Shaping a nanobody against profilin-1

Our target is profilin-1, a small actin-binding protein from Caenorhabditis elegans. The site we will examine spans several strands, their adjoining loops and nearby helices, and mixes nonpolar with charged side chains.

Here is the target: MSGWNAYIDTMTAAAPSIKRCAIVGAADGSVWARTEADNVFKASEEELKTFVALFNDVTQVPAKGADIEGVHYVVPRTEESLIFGKKENTGFFAVKTKSAVLIAVYEGPNEVAAQVRKAVESMQTYLNNAGY

And here is the starting nanobody: EVQLVESGGGLVQPGGSLTLSCAASGFTFDDYALAWYRQAPGKKRELVAGISSGGSTVYMDSVKGRFTISRDNAKNSVYLQMNSLRAEDTAVYYCAAPLEPPYGEGFDYWGQGTLVTVSS

Co-folded model of the target and the binder:
Amino acid sequence: MSGWNAYIDTMTAAAPSIKRCAIVGAADGSVWARTEADNVFKASEEELKTFVALFNDVTQVPAKGADIEGVHYVVPRTEESLIFGKKENTGFFAVKTKSAVLIAVYEGPNEVAAQVRKAVESMQTYLNNAGY
Amino acid sequence: EVQLVESGGGLVQPGGSLTLSCAASGFTFDDYALAWYRQAPGKKRELVAGISSGGSTVYMDSVKGRFTISRDNAKNSVYLQMNSLRAEDTAVYYCAAPLEPPYGEGFDYWGQGTLVTVSS
């Protein structure tokens, strides 16, 4: 738990436009760490379980979109281990590692989104290399 | 060179229909999702509809049931069939693709747009 909070801090420092983020278990959506205090990541256990299951078949996601924190997003496309969603001036990026899903919710224009994607993918690579 | 060229806009009465077309070139069309965005005067650009490379679709709530996005990979084209048009649908409509390197932060490449005016 405390070690996982450092990864939250690393991602939010790398992309300051991230408003909320979490690291959750890929199998069940259990929260390993999340932004707390100022910007609590507020997704229910049921929503997170549904959300991480999207990675079982990412090809179905663009037709349905995705929900996180009770907000519905349009998913323009997916990659094997990446789902991202758009809602007007906000969005999310989610990436899957061996054991976890990293979720970052952000606000801002396209160059902000690129920074967020880079931050979550860098952490994805780090965690995968560490066996997670 | 990548090009997205929209057409089919025009003036139409409320309740009417239009079909927008987007001709794409310069990339492997079949590999990419396409989207229609719109921008009304003084408003932010908003996502209207998207279609995945596999044909799966999404729509903004206000157009669901009235608009249909489709693609024809043989013609490298994406379409927006707009039915039951309302004054609020008045906007410049843009075809868009997620082509900007590094790939995938959004639908970030678009054409010049085509104007749709819904007016009595």

Numbering runs sequentially along each chain, without an antibody scheme. Nothing here is measured; all structures and effects are computed predictions. Each design is made from, and compared with, the best so far, which we call the parent sequence. At the outset, the nanobody has no reliable placement on profilin.

We begin with D31R in the binder's CDR1 loop, and E100P and E105Y in CDR3. Predicted binding is as poor as before. Three acidic side chains go, yet no dependable interface appears.

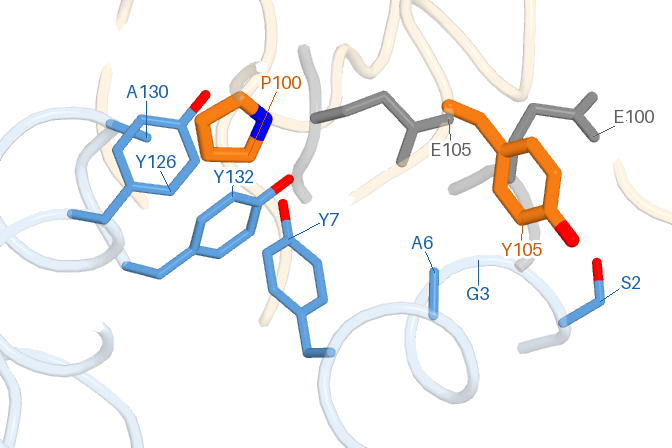
E105Y and E100P near target Tyr7, Tyr126 and Tyr132, with the old binder overlaid on the new pose, old side chains gray, new ones orange and target residues blue. The close-ups each come from a single predicted structure, whose polar contacts are dashed; the discussion ignores those that don't recur across predictions.

Next, E100P and E105Y come with F107Y, also in CDR3. This is predicted to leave binding equally poor. With a hydroxyl added to the ring at 107, the binder's position is still uncertain.

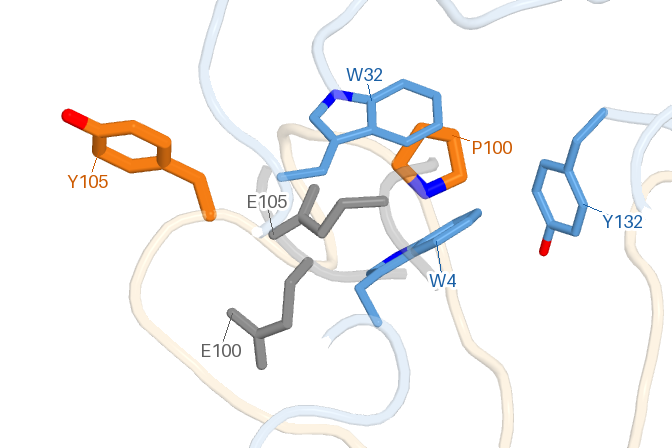
E105Y and E100P near target Trp4, Trp32 and Tyr132, with the old binder overlaid on the new pose.

Now take T57L in CDR2, with Y103Q and F107M in CDR3. Again, no gain in binding is predicted. Two aromatic rings give way to flexible side chains, but we have no trustworthy contacts to interpret.

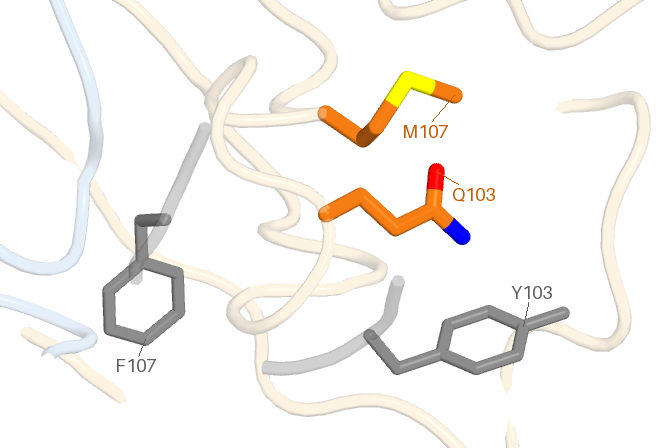
Y103Q and F107M, with no target residue near enough to draw.

Combining E100P, Y103T and E105Y is predicted to bind no better than the start. Moving a tyrosine along CDR3 in this setting yields no settled pose, and the parent sequence stays as it was.

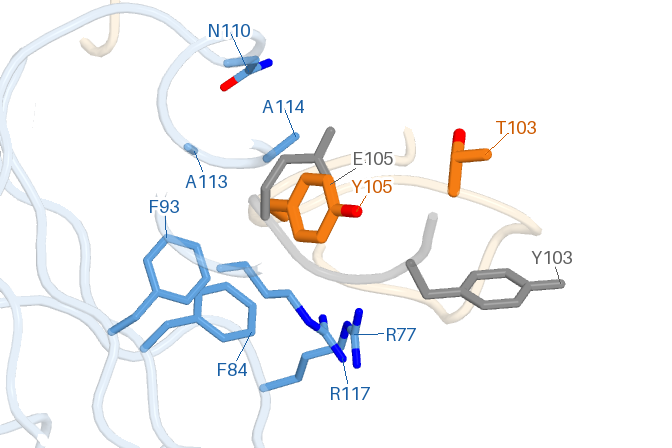
E105Y and Y103T with target Arg77, Ala113, Ala114 and Arg117.

The following design carries D31N, L99S, E100P, Y103E and E105Y. It is predicted to improve binding and becomes the parent sequence. Binder Ser99 and Glu103 make backbone hydrogen bonds to target Arg77, while Asn31 and Pro100 only graze the surface. Binder Tyr105 lies against target Ala113, Ala114 and Arg117, a helical patch whose methyl groups and long arginine chain plausibly suit a ring. Still, earlier designs had that tyrosine without benefit, so the credit belongs to the combination.

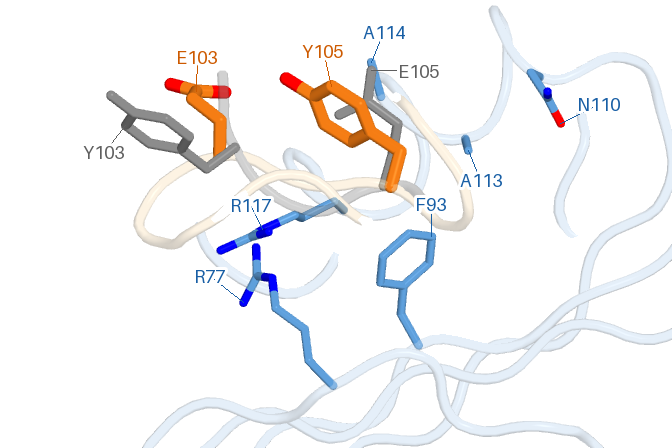
E105Y and Y103E with target Arg77, Ala113, Ala114 and Arg117.

N31D restores the CDR1 aspartate and is predicted to be tolerated, without a gain. The asparagine brushes target Pro62 and Pro76, the aspartate only Pro62, and elsewhere binder Trp110 meets target Asn110. Charge seems to matter little at this edge. We keep the parent sequence.

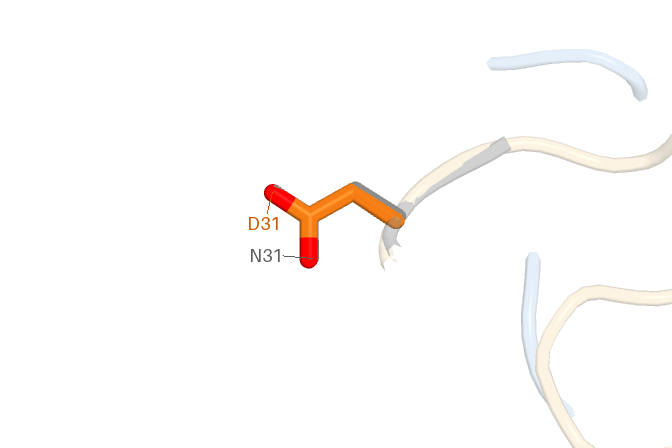
N31D, with no target residue within drawing range.

With S99K in CDR3, predicted binding is about the same, and the parent sequence stands. Serine and lysine both bond to target Arg77 through the backbone, which probably explains why such different side chains serve equally.

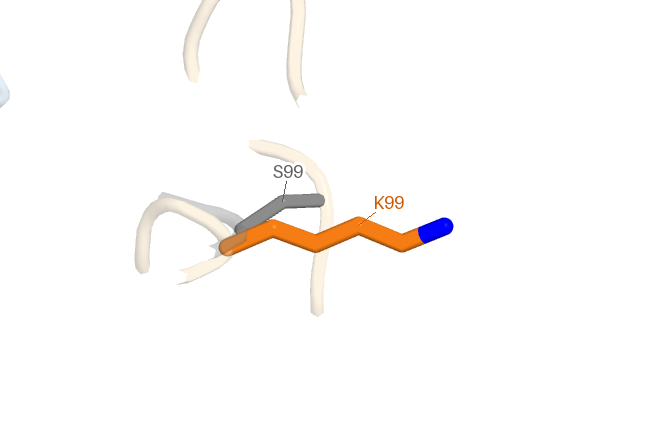
S99K, with no target residue close enough to show.

G106M, further along CDR3, is predicted to impair binding and is dropped. The glycine sits lightly against target Pro76, Phe84 and Lys86; with methionine, the binder can no longer be placed reliably. There may be no room for a side chain, or the loop may need glycine's backbone freedom.

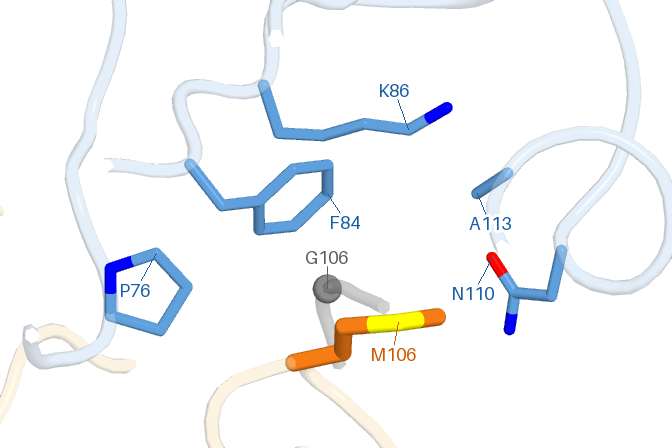
G106M with target Pro76, Phe84 and Lys86.

Now pair S52G in CDR2 with S99K. This design is predicted to bind far more tightly, and both replacements go forward. Since S99K alone changed little and retains its bond to target Arg77, the gain points to S52G, at least alongside that lysine. Binder Ser52 hydrogen-bonds to the backbone of target Ala63, whereas glycine only skims Pro62, Ala63 and Val74. But binder Ser56 now bonds to the Ala63 backbone and rests on target Lys64, while binder Asp61 loses a backbone bond to target Glu88. Removing a side chain may let CDR2 settle more favorably.

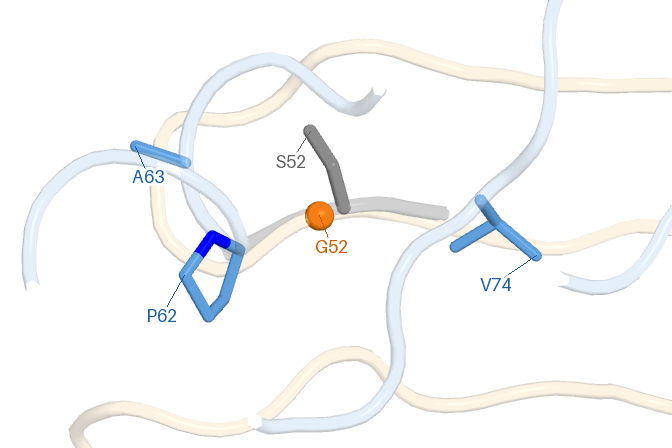
S52G with target Pro62, Ala63 and Val74.

Then come N31D, S56D, P100E and Y109S. A large improvement in binding is predicted, and all four enter the parent sequence. At binder position 56, serine's bonds to the backbone of target Ala63 and Lys64 give way to an aspartate that lies against Lys64 and His72 and hydrogen-bonds to the histidine. A carboxylate should suit those neighbors. Binder Val58 also gains contact with target His72 and Tyr73, and binder Met60 with target Glu88. The other replaced positions touch little or nothing before or after, so Asp56 is a plausible contributor, though it is never tested alone.

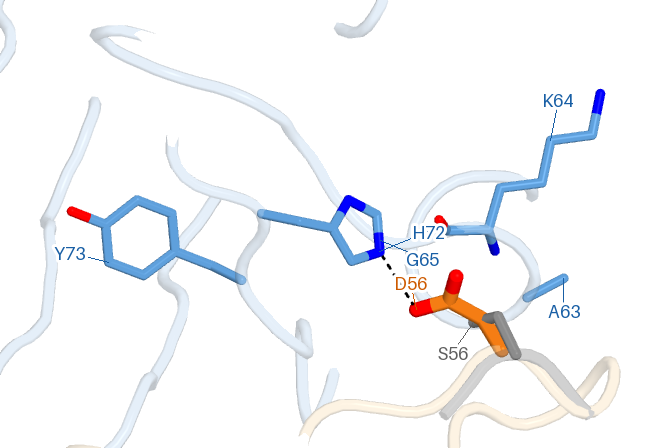
S56D with target Ala63, Lys64 and His72.

Within CDR3, we next see E100Y, P101D, P102W and Y105F. Together they are predicted to be severely damaging, and none is kept. In the parent sequence, Glu100 grazes target Arg77, Pro101 rests on target Arg77 and Glu79, Pro102 makes a backbone bond to target Arg117, and Tyr105 covers the helical patch. Afterward, no credible pose remains. Added bulk may distort the loop, but we cannot single out a replacement.

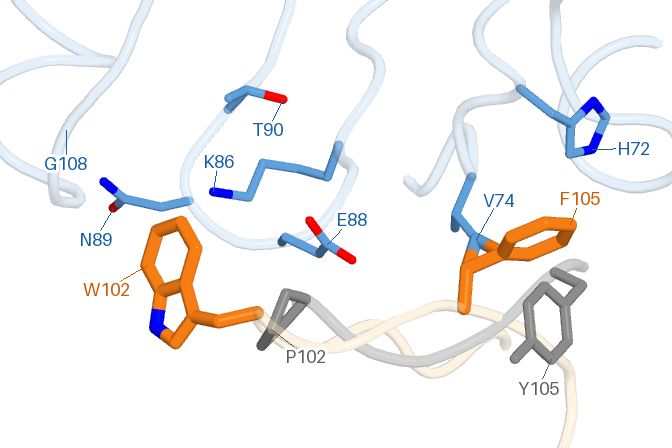
P102W and Y105F near target His72, Val74 and Lys86, with the old binder overlaid on the new pose.

Another design combines V58I, K99D, E103Q and G106Y. It is predicted to bind much more weakly and is set aside. Beforehand, binder Val58 fits against target His72, Tyr73 and Val74, and the backbones at 99 and 103 hold target Arg77; now the whole placement is uncertain. Tyrosine at 106 echoes the earlier methionine, although the other replacements could share the blame.

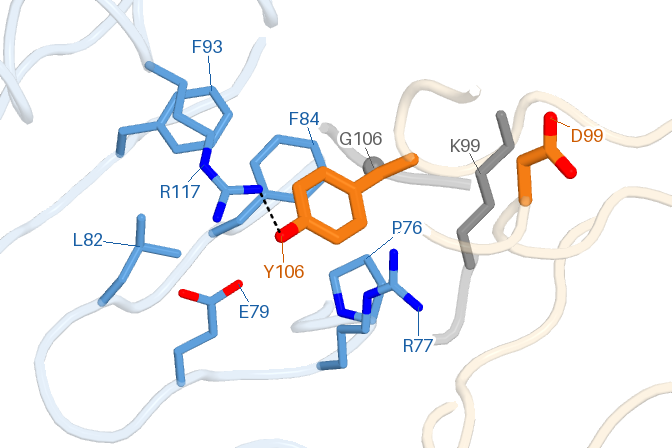
G106Y and K99D with target Pro76, Arg77, Glu79 and Phe84.

Consider L34M, G55D, P101T, P102G and S109Y, spread over all three loops. The set is predicted to be advantageous and becomes the parent sequence. Binder Thr101 gives up proline's contacts, and the backbone bond at 102 switches from target Arg117 to Arg77. Binder Glu103 releases Arg77 and leans on Arg117, near the like charge of target Glu121, while binder Leu47 loses contact with target Lys86 and Lys87. Position 55 still just brushes target Ala63, and 34 and 109 have no lasting contact. Shedding two prolines may let CDR3 rearrange, but the contacts do not clearly explain the gain.

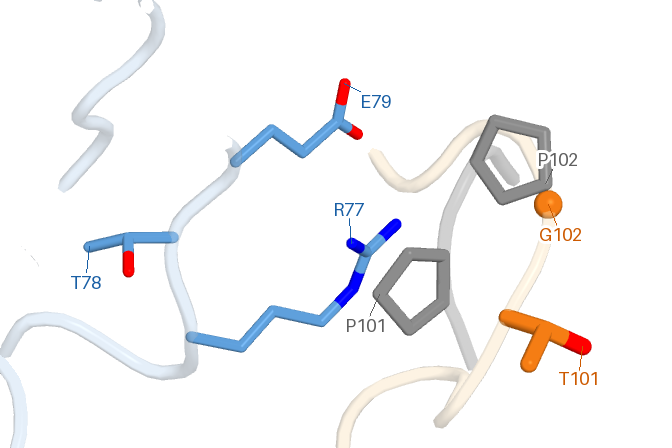
P102G and P101T with target Arg77, Thr78 and Glu79.

T101H, G102P and Y105I together are predicted to impair binding slightly, so they are not retained. Binder His101 gains a backbone bond to target Arg77, and the bond at 102 returns to Arg117. Isoleucine at 105 keeps tyrosine's partners and adds target Phe93. Binder Leu47 regains both lysines, while Glu103 moves off target Arg117 and Glu121. These exchanges offer no obvious cause for the small loss.

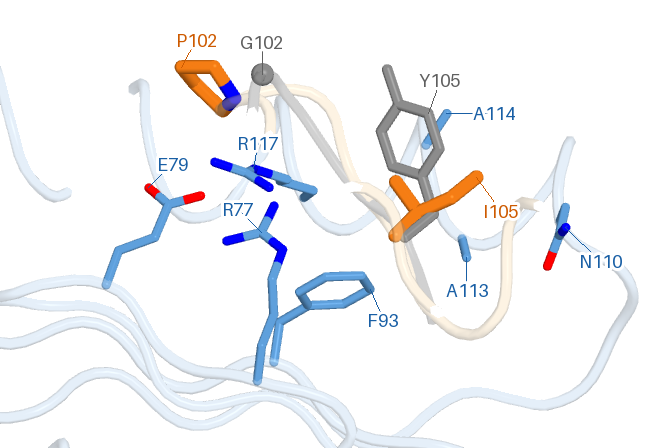
Y105I and G102P with target Arg77, Phe93, Ala113 and Arg117.

E100Q, in CDR3, is predicted to leave binding essentially unchanged, and the parent sequence holds. Acid and amide alike scarcely reach target Arg77, suggesting that this charge contributes little. Binder Leu47 picks up target Lys86 and Lys87 without evident benefit.

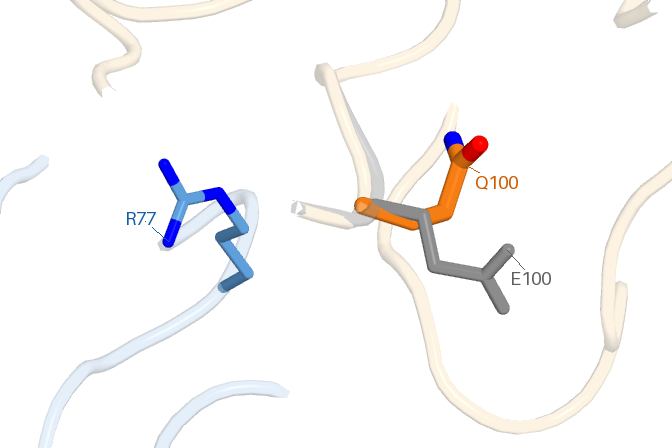
E100Q with target Arg77.

The best design overall is therefore the one that introduced Thr101 and Gly102. It differs from the start by L34M, S52G, G55D, S56D, L99K, P101T, P102G, Y103E and E105Y, and is predicted to bind far more tightly, with a confidently modelled interface.

Its sequence is: EVQLVESGGGLVQPGGSLTLSCAASGFTFDDYAMAWYRQAPGKKRELVAGIGSGDDTVYMDSVKGRFTISRDNAKNSVYLQMNSLRAEDTAVYYCAAPKETGEGYGFDYWGQGTLVTVSS

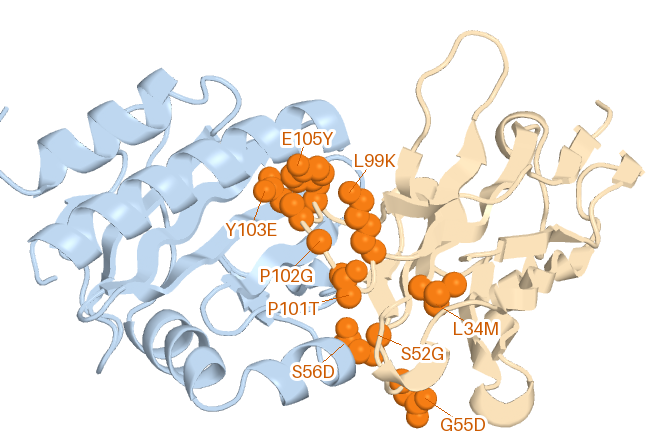
The whole final complex, with the target pale blue, the binder pale orange and side chains that differ from the start as orange spheres.

So what does this profilin want? At the center, the predictions favor surrounding target Pro76 and Arg77 with binder Tyr32, Ala33 and Pro98, while backbone groups at 99 and 102 hydrogen-bond to the arginine. They favor a bulky side chain such as tyrosine at binder 105, against target Ala113, Ala114 and Arg117, with binder Phe107 covering target Val74, Pro76 and Lys86.

Around CDR2, they favor glycine at 52, a hydrogen-bond acceptor such as aspartate at 56 beside target Lys64 and His72, and valine at 58 along the strand. Framework Asp61 adds a salt bridge to target Lys87. Binder positions 31 and 100 appear to accept either acid or amide. What the predictions discourage is a large side chain in place of binder Gly106, or a bulky rebuilding of CDR3 at several positions together.